The starting design is a nanobody that sits across several strands and neighbouring loops of its target, an alphaproteobacterial protein containing the N-terminal domain of the ATP synthase F1 delta/epsilon subunit. Every structure and change in binding described here is a computational prediction, not an observation.

Target sequence: MAKHLTLKVLGSQTAVEKKNISSILAPGLAGDVEVRPDHATMIMGLRSGTVKLLPSNETIEISHSGLLKVHQNHCILSLIEQSVSDDVDENQDAKSLSQIFSEGFFS

Starting nanobody: QVQLQESGGGLVQPGGSLRLSCAASGSLSRFYAIGWYRQPPGKQREWVATILRNGDTEYADSVKGRFAISRDNAKNTVYLQMNDLKPEDTAVYYCNAVIFREDSWGQGTQVTVSS

Residues are numbered sequentially along each chain, not by an antibody scheme. In CDR1, the binder's Y32 and A33 rest against target L25, E34 and L54. In CDR2, L52 also meets target L54, R53 pairs with target E34, and E58 hydrogen-bonds to target H4 and S22, while framework W47 lies on target P55. CDR3 supplies V98, F100, R101 and D103, which reach target residues including L25, D32, K52 and N57.

The first round combines Y32L, N54S and D103Q. Before mutation, Y32 packs against target L25 and E34, N54 grazes target R36, and D103 hydrogen-bonds to target N57. With these mutations, the binder is predicted to bind far less avidly. No reliable pose emerges, and the loss cannot be assigned to any one change.

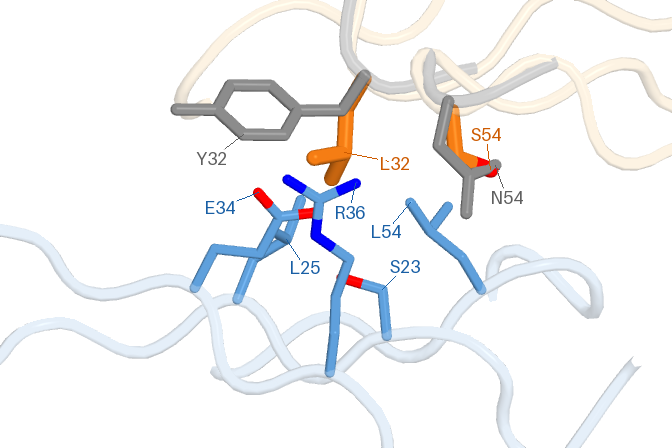
Y32L and N54S overlaid on the earlier pose near target L25, E34 and R36, with old side chains gray, new ones orange and target residues blue. The close-ups each come from a single predicted structure, whose polar contacts are dashed; the description keeps to bonds found in a majority of the models.

The next mutation, N54E, acidifies the CDR2 residue that brushes target R36. The target is expected to be bound about as well as by the current lead, still the starting design, which stays. The glutamate forms a salt bridge with target R36 but also approaches target E34, so attraction and repulsion may cancel.

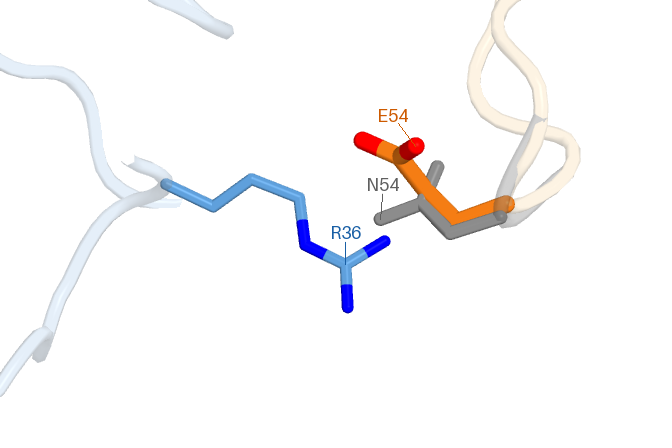
N54E beside target R36.

I99D places a charge at a CDR3 position with no steady target contact. Predicted engagement of the target falls sharply. The variant has no dependable pose, and direct contacts do not explain the loss.

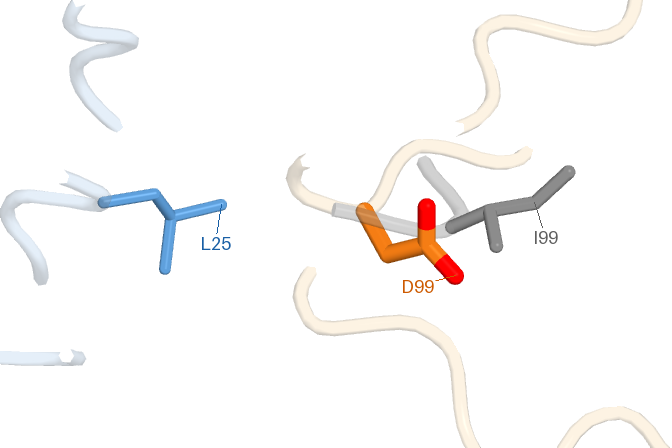
I99D overlaid on the earlier pose, with target L25.

Y32L is then made alone, replacing the ring that lies against target L25 and E34. The modelled binder holds the target less avidly. Its placement is uncertain, but leucine may be too short and nonpolar for a site bordered by a carboxylate.

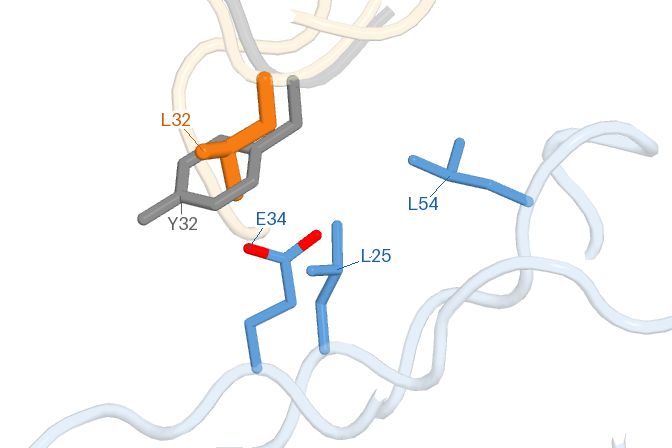
Y32L with target L25, E34 and L54.

F100L alters the CDR3 ring that covers target L25, A26, D32 and V33. Following this mutation, the target is predicted to be bound worse than by the current lead. No trustworthy pose is available, though leucine plausibly covers this patch less fully than a broad, flat ring.

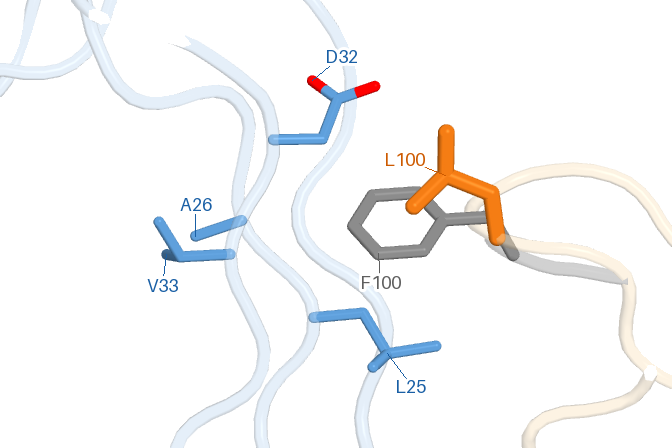
F100L with target L25, A26, D32 and V33.

V98A trims a CDR3 side chain that rests on target K52 and L54. Computed engagement wanes greatly. The complex cannot be placed with confidence; alanine probably leaves a gap where valine meets the leucine and the lysine's aliphatic stem.

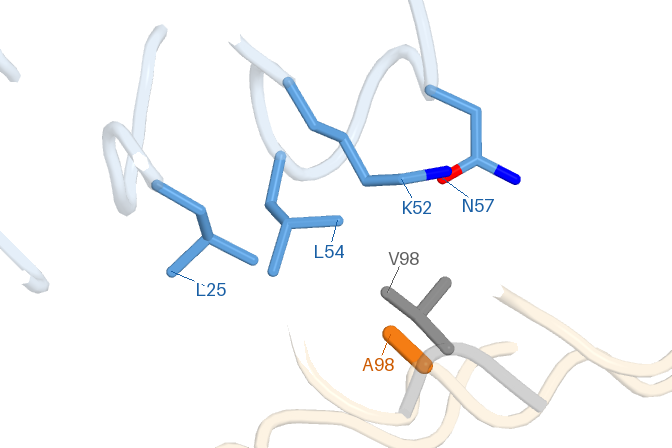
V98A with target L25, K52, L54 and N57.

The following round joins Y32R, L52F and N54E, at positions that respectively touch target L25 and E34, pack on target L54, and skim target R36. With this combination, the binder is predicted to bind more avidly, and it becomes the current lead. R32 forms a salt bridge with target E34, F52 spans target S22 and L54, and E54 hardly reaches target R36. Framework Y37 gains a hydrogen bond to the backbone of target P55 and packs on target N57, and D103 meets target K52, while A33, E58 and R101 lose some packing. Charge pairing and a larger ring could both help, but this round cannot separate them.

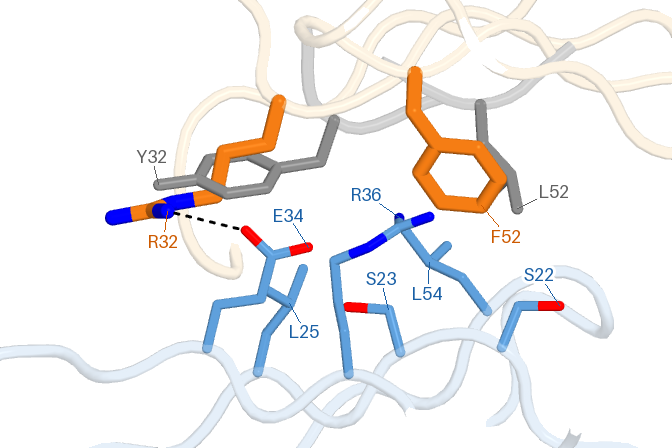
Y32R and L52F with target S22, L25, E34, R36 and L54.

R101G removes a CDR3 side chain that packs on target L25, A26 and P27, pairs with target D32 and hydrogen-bonds to the backbone of target T50, while lying near target R47. The target is expected to be bound better than by the current lead, so the mutation is carried forward. Glycine makes no steady contact, but the binder's R32 now packs on target L25. Relief of repulsion from target R47, or a freer loop, may outweigh the lost contacts.

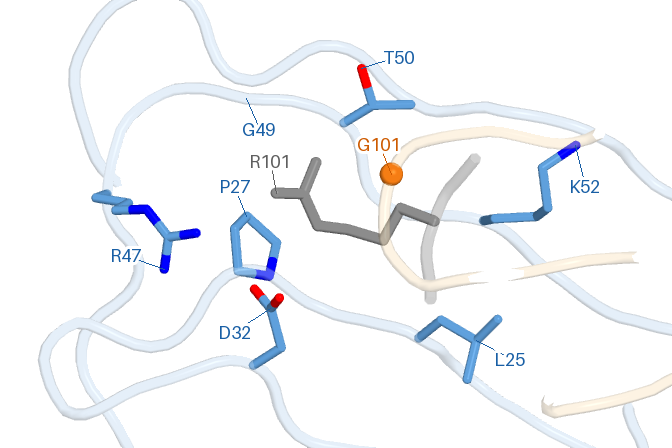
R101G with target L25, P27, D32, R47 and T50.

I99D is made again in this new background, where the isoleucine still has no steady partner. Predicted engagement intensifies, and the variant becomes the current lead. The aspartate has no steady partner either, and D103 loses its hydrogen bond to target N57, so contacts do not account for the gain. The contrast with the earlier round suggests that the effect depends on surrounding binder residues, perhaps the nearby G101.

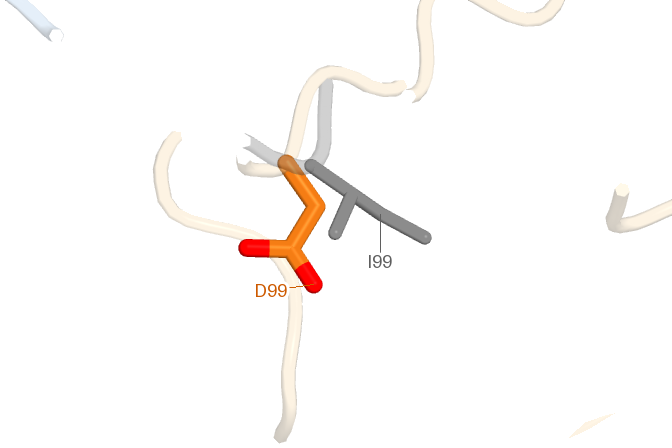
I99D, with no target residue close enough to be drawn.

A33S, F52Y and V98I are introduced together. A33 only grazes target L54, F52 now contacts target S22, R36 and L54, and V98 lies on target K52 and L54. With these mutations, the binder is predicted to bind much as before, and the current lead stays. Serine and isoleucine retain their predecessors' contacts, while tyrosine keeps target S22 and R36 but not L54. These conservative changes seem tolerated as a set, although opposing effects could be hidden.

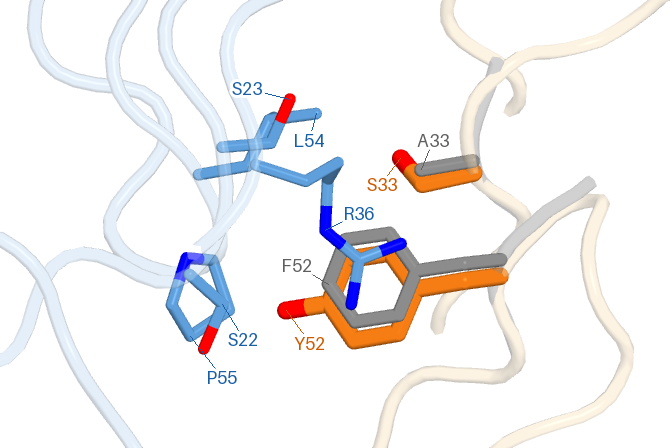
F52Y and A33S with target S22, R36, L54 and P55.

D103F replaces the CDR3 aspartate that now lies against target K52 in a salt bridge. Following it, the target is expected to be bound far worse than by the current lead. No reliable pose results. Phenylalanine cannot pair with the lysine, and its bulk may suit this polar spot poorly.

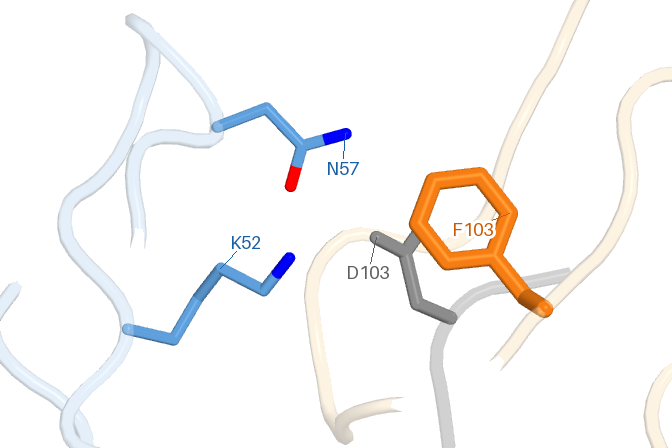
D103F overlaid on the earlier pose, with target K52 and N57.

F52L restores the original leucine in place of the ring contacting target S22, R36 and L54. Computed engagement drops steeply. Leucine only brushes target S22, and R32 loses its packing on target E34, although A33 and T50 pick up contacts with target L54 and P55. This isolates the value of F52 in the current lead, and suggests that an aromatic ring is needed to reach across target S22 and R36.

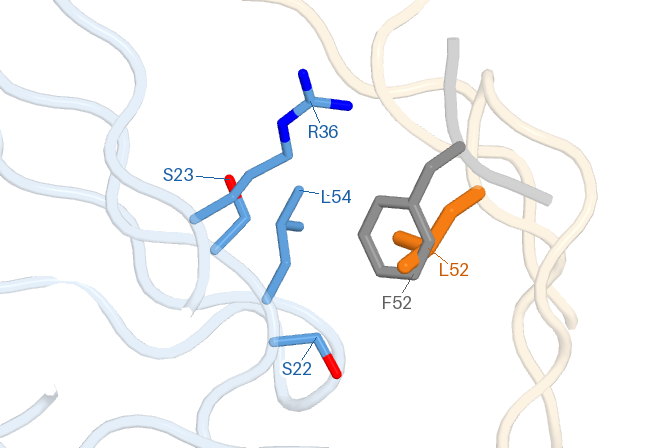
F52L with target S22, S23, R36 and L54.

The next round combines D56N, F100Y and D103E. D56, in CDR2, pairs with target R36, F100 covers target L25, D32, V33 and E34, and D103 pairs with target K52. With these mutations, the modelled binder binds far less avidly. N56 loses the salt bridge, whereas Y100 keeps its packing and adds a hydrogen bond to the backbone of target E34, and E103 keeps its salt bridge and hydrogen-bonds to target N57. Elsewhere, R32 and V98 lose packing on target E34 and L54, and E58 loses its bond to target H4. The missing charge is a plausible cause, but no mutation is isolated.

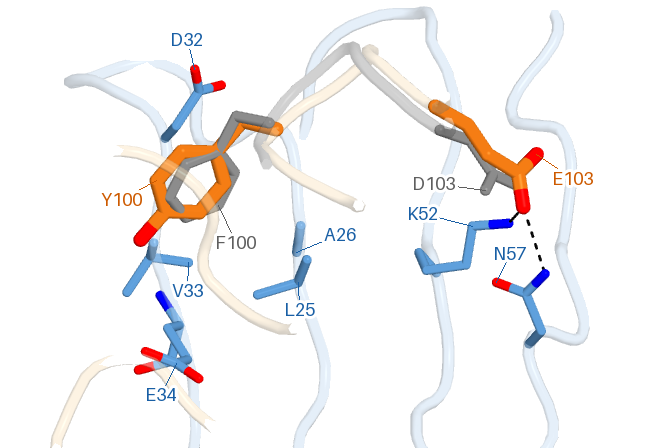
F100Y and D103E with target L25, D32, V33, E34, K52 and N57.

F100H changes only the ring lying over target L25, D32, V33 and E34. The target is predicted to be bound worse than by the current lead. Histidine no longer reaches target E34, and the binder's F52 and V98 lose contact with target L54 and K52 respectively. Taken with F100L, this suggests that the patch prefers a side chain both large and hydrophobic.

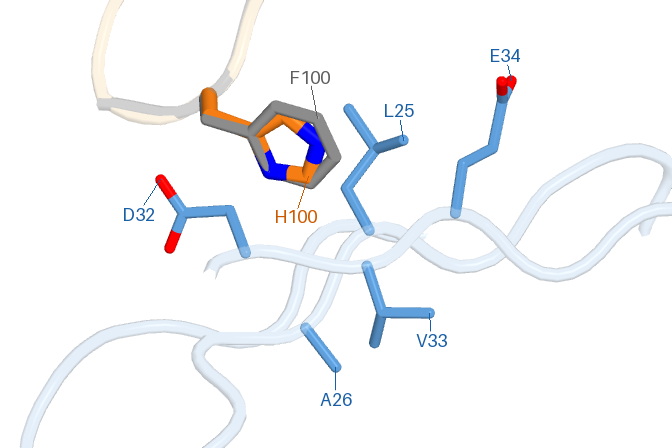
F100H with target L25, A26, D32, V33 and E34.

R32N substitutes a neutral amide for the arginine that packs on target L25 and E34 and forms a salt bridge with the latter. Predicted engagement wanes. Asparagine touches both residues and hydrogen-bonds to target E34, which apparently does not make up for the charge pair.

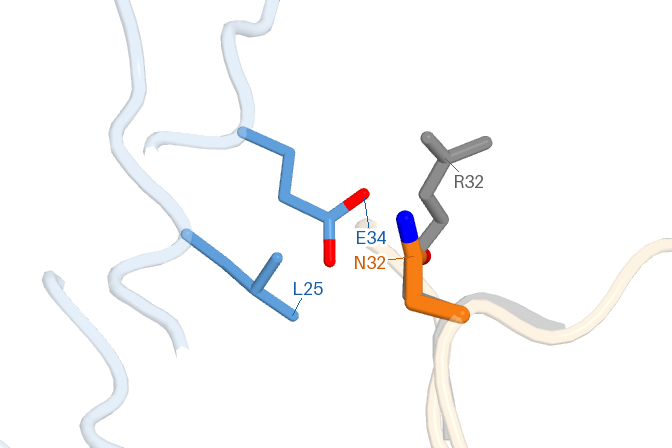
R32N with target L25 and E34.

R32L offers a purely hydrophobic side chain to the same partners, target L25 and E34. With it, the binder is expected to bind less avidly. Leucine keeps only the contact with target L25, and new packing of E58 on target H4 does not compensate. The target's carboxylate again seems to need a positive partner here.

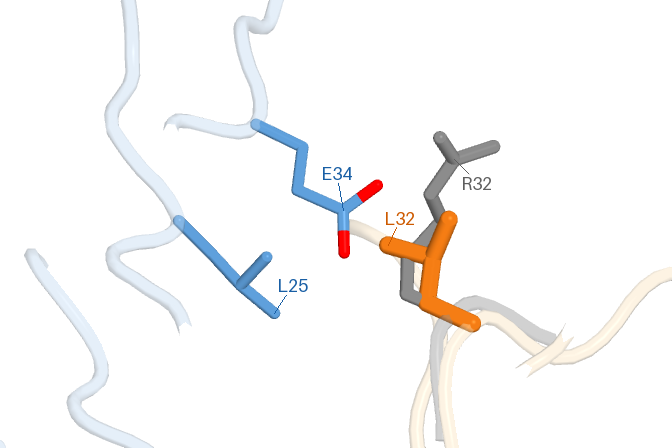
R32L with target L25 and E34.

D56W puts a large aromatic in place of the aspartate paired with target R36. Following this mutation, the target is predicted to be bound worse than by the current lead. Tryptophan packs on the arginine, but R32 loses its packing on target E34 and E58 its bond to target H4. Packing appears a poor substitute for the salt bridge, consistent with the round containing D56N.

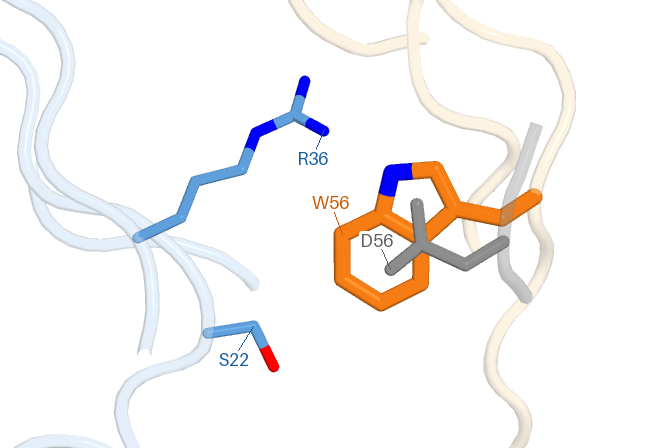
D56W with target S22 and R36.

R32Y returns the original tyrosine to the position facing target L25 and E34. Computed engagement declines greatly. Tyrosine packs on both but forms no salt bridge. CDR3 contacts also shift: the backbones of D99 and G101 hydrogen-bond to target K52, V98 loses that lysine, and F100 trades target E34 for A26. The lost charge probably contributes, as with asparagine and leucine, and the shift may explain the larger penalty.

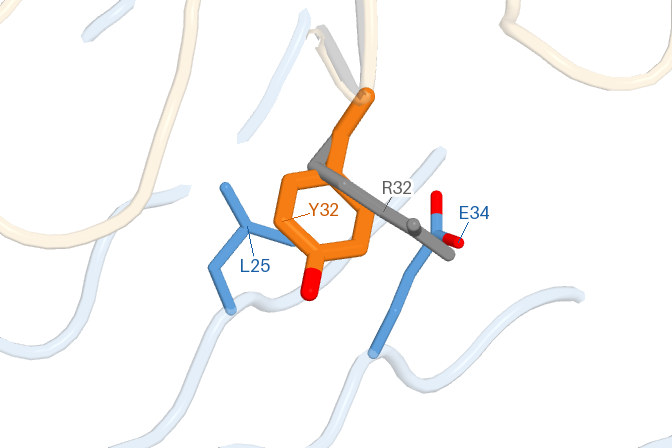
R32Y with target L25 and E34.

The best design overall carries Y32R, L52F, N54E, I99D and R101G. It is predicted to bind far better than the starting nanobody, with a confidently modelled interface.

Final nanobody: QVQLQESGGGLVQPGGSLRLSCAASGSLSRFRAIGWYRQPPGKQREWVATIFREGDTEYADSVKGRFAISRDNAKNTVYLQMNDLKPEDTAVYYCNAVDFGEDSWGQGTQVTVSS

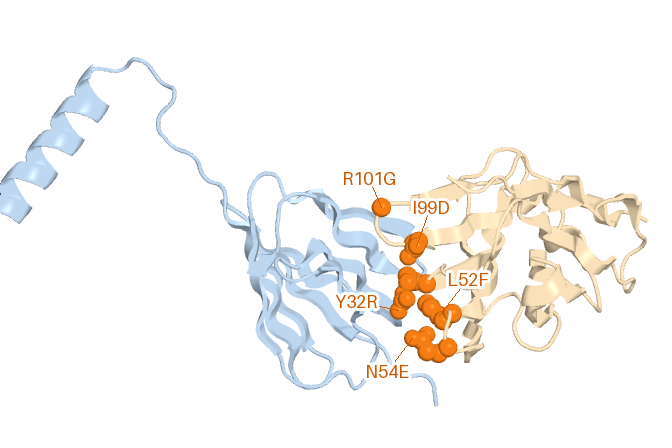
The whole final complex, with the target pale blue, the binder pale orange and side chains that differ from the start as orange spheres.

Against this target, the predictions favor hydrophobic packing flanked by complementary charges. The binder does best with phenylalanine at 100 over target L25 and D32 to E34, an aromatic ring at 52 across target S22 and R36, and at least valine's bulk at 98 against target K52 and L54. Around these, the predictions favor arginine at 32 for target E34, and aspartates at 56 and 103 for target R36 and K52. E54 also pairs with target R36 in the final model, though alone it made no clear difference. Y37, W47 and E58 complete the interface at target P55, N57, H4 and S22, but were not varied. Glycine is preferred to arginine at 101, and aspartate at 99 helps only in the later background. The changes to avoid are shrinking the side chains at 52, 98 and 100, and neutralizing those at 32, 56 and 103, even when the replacement offers a new hydrogen bond or added packing.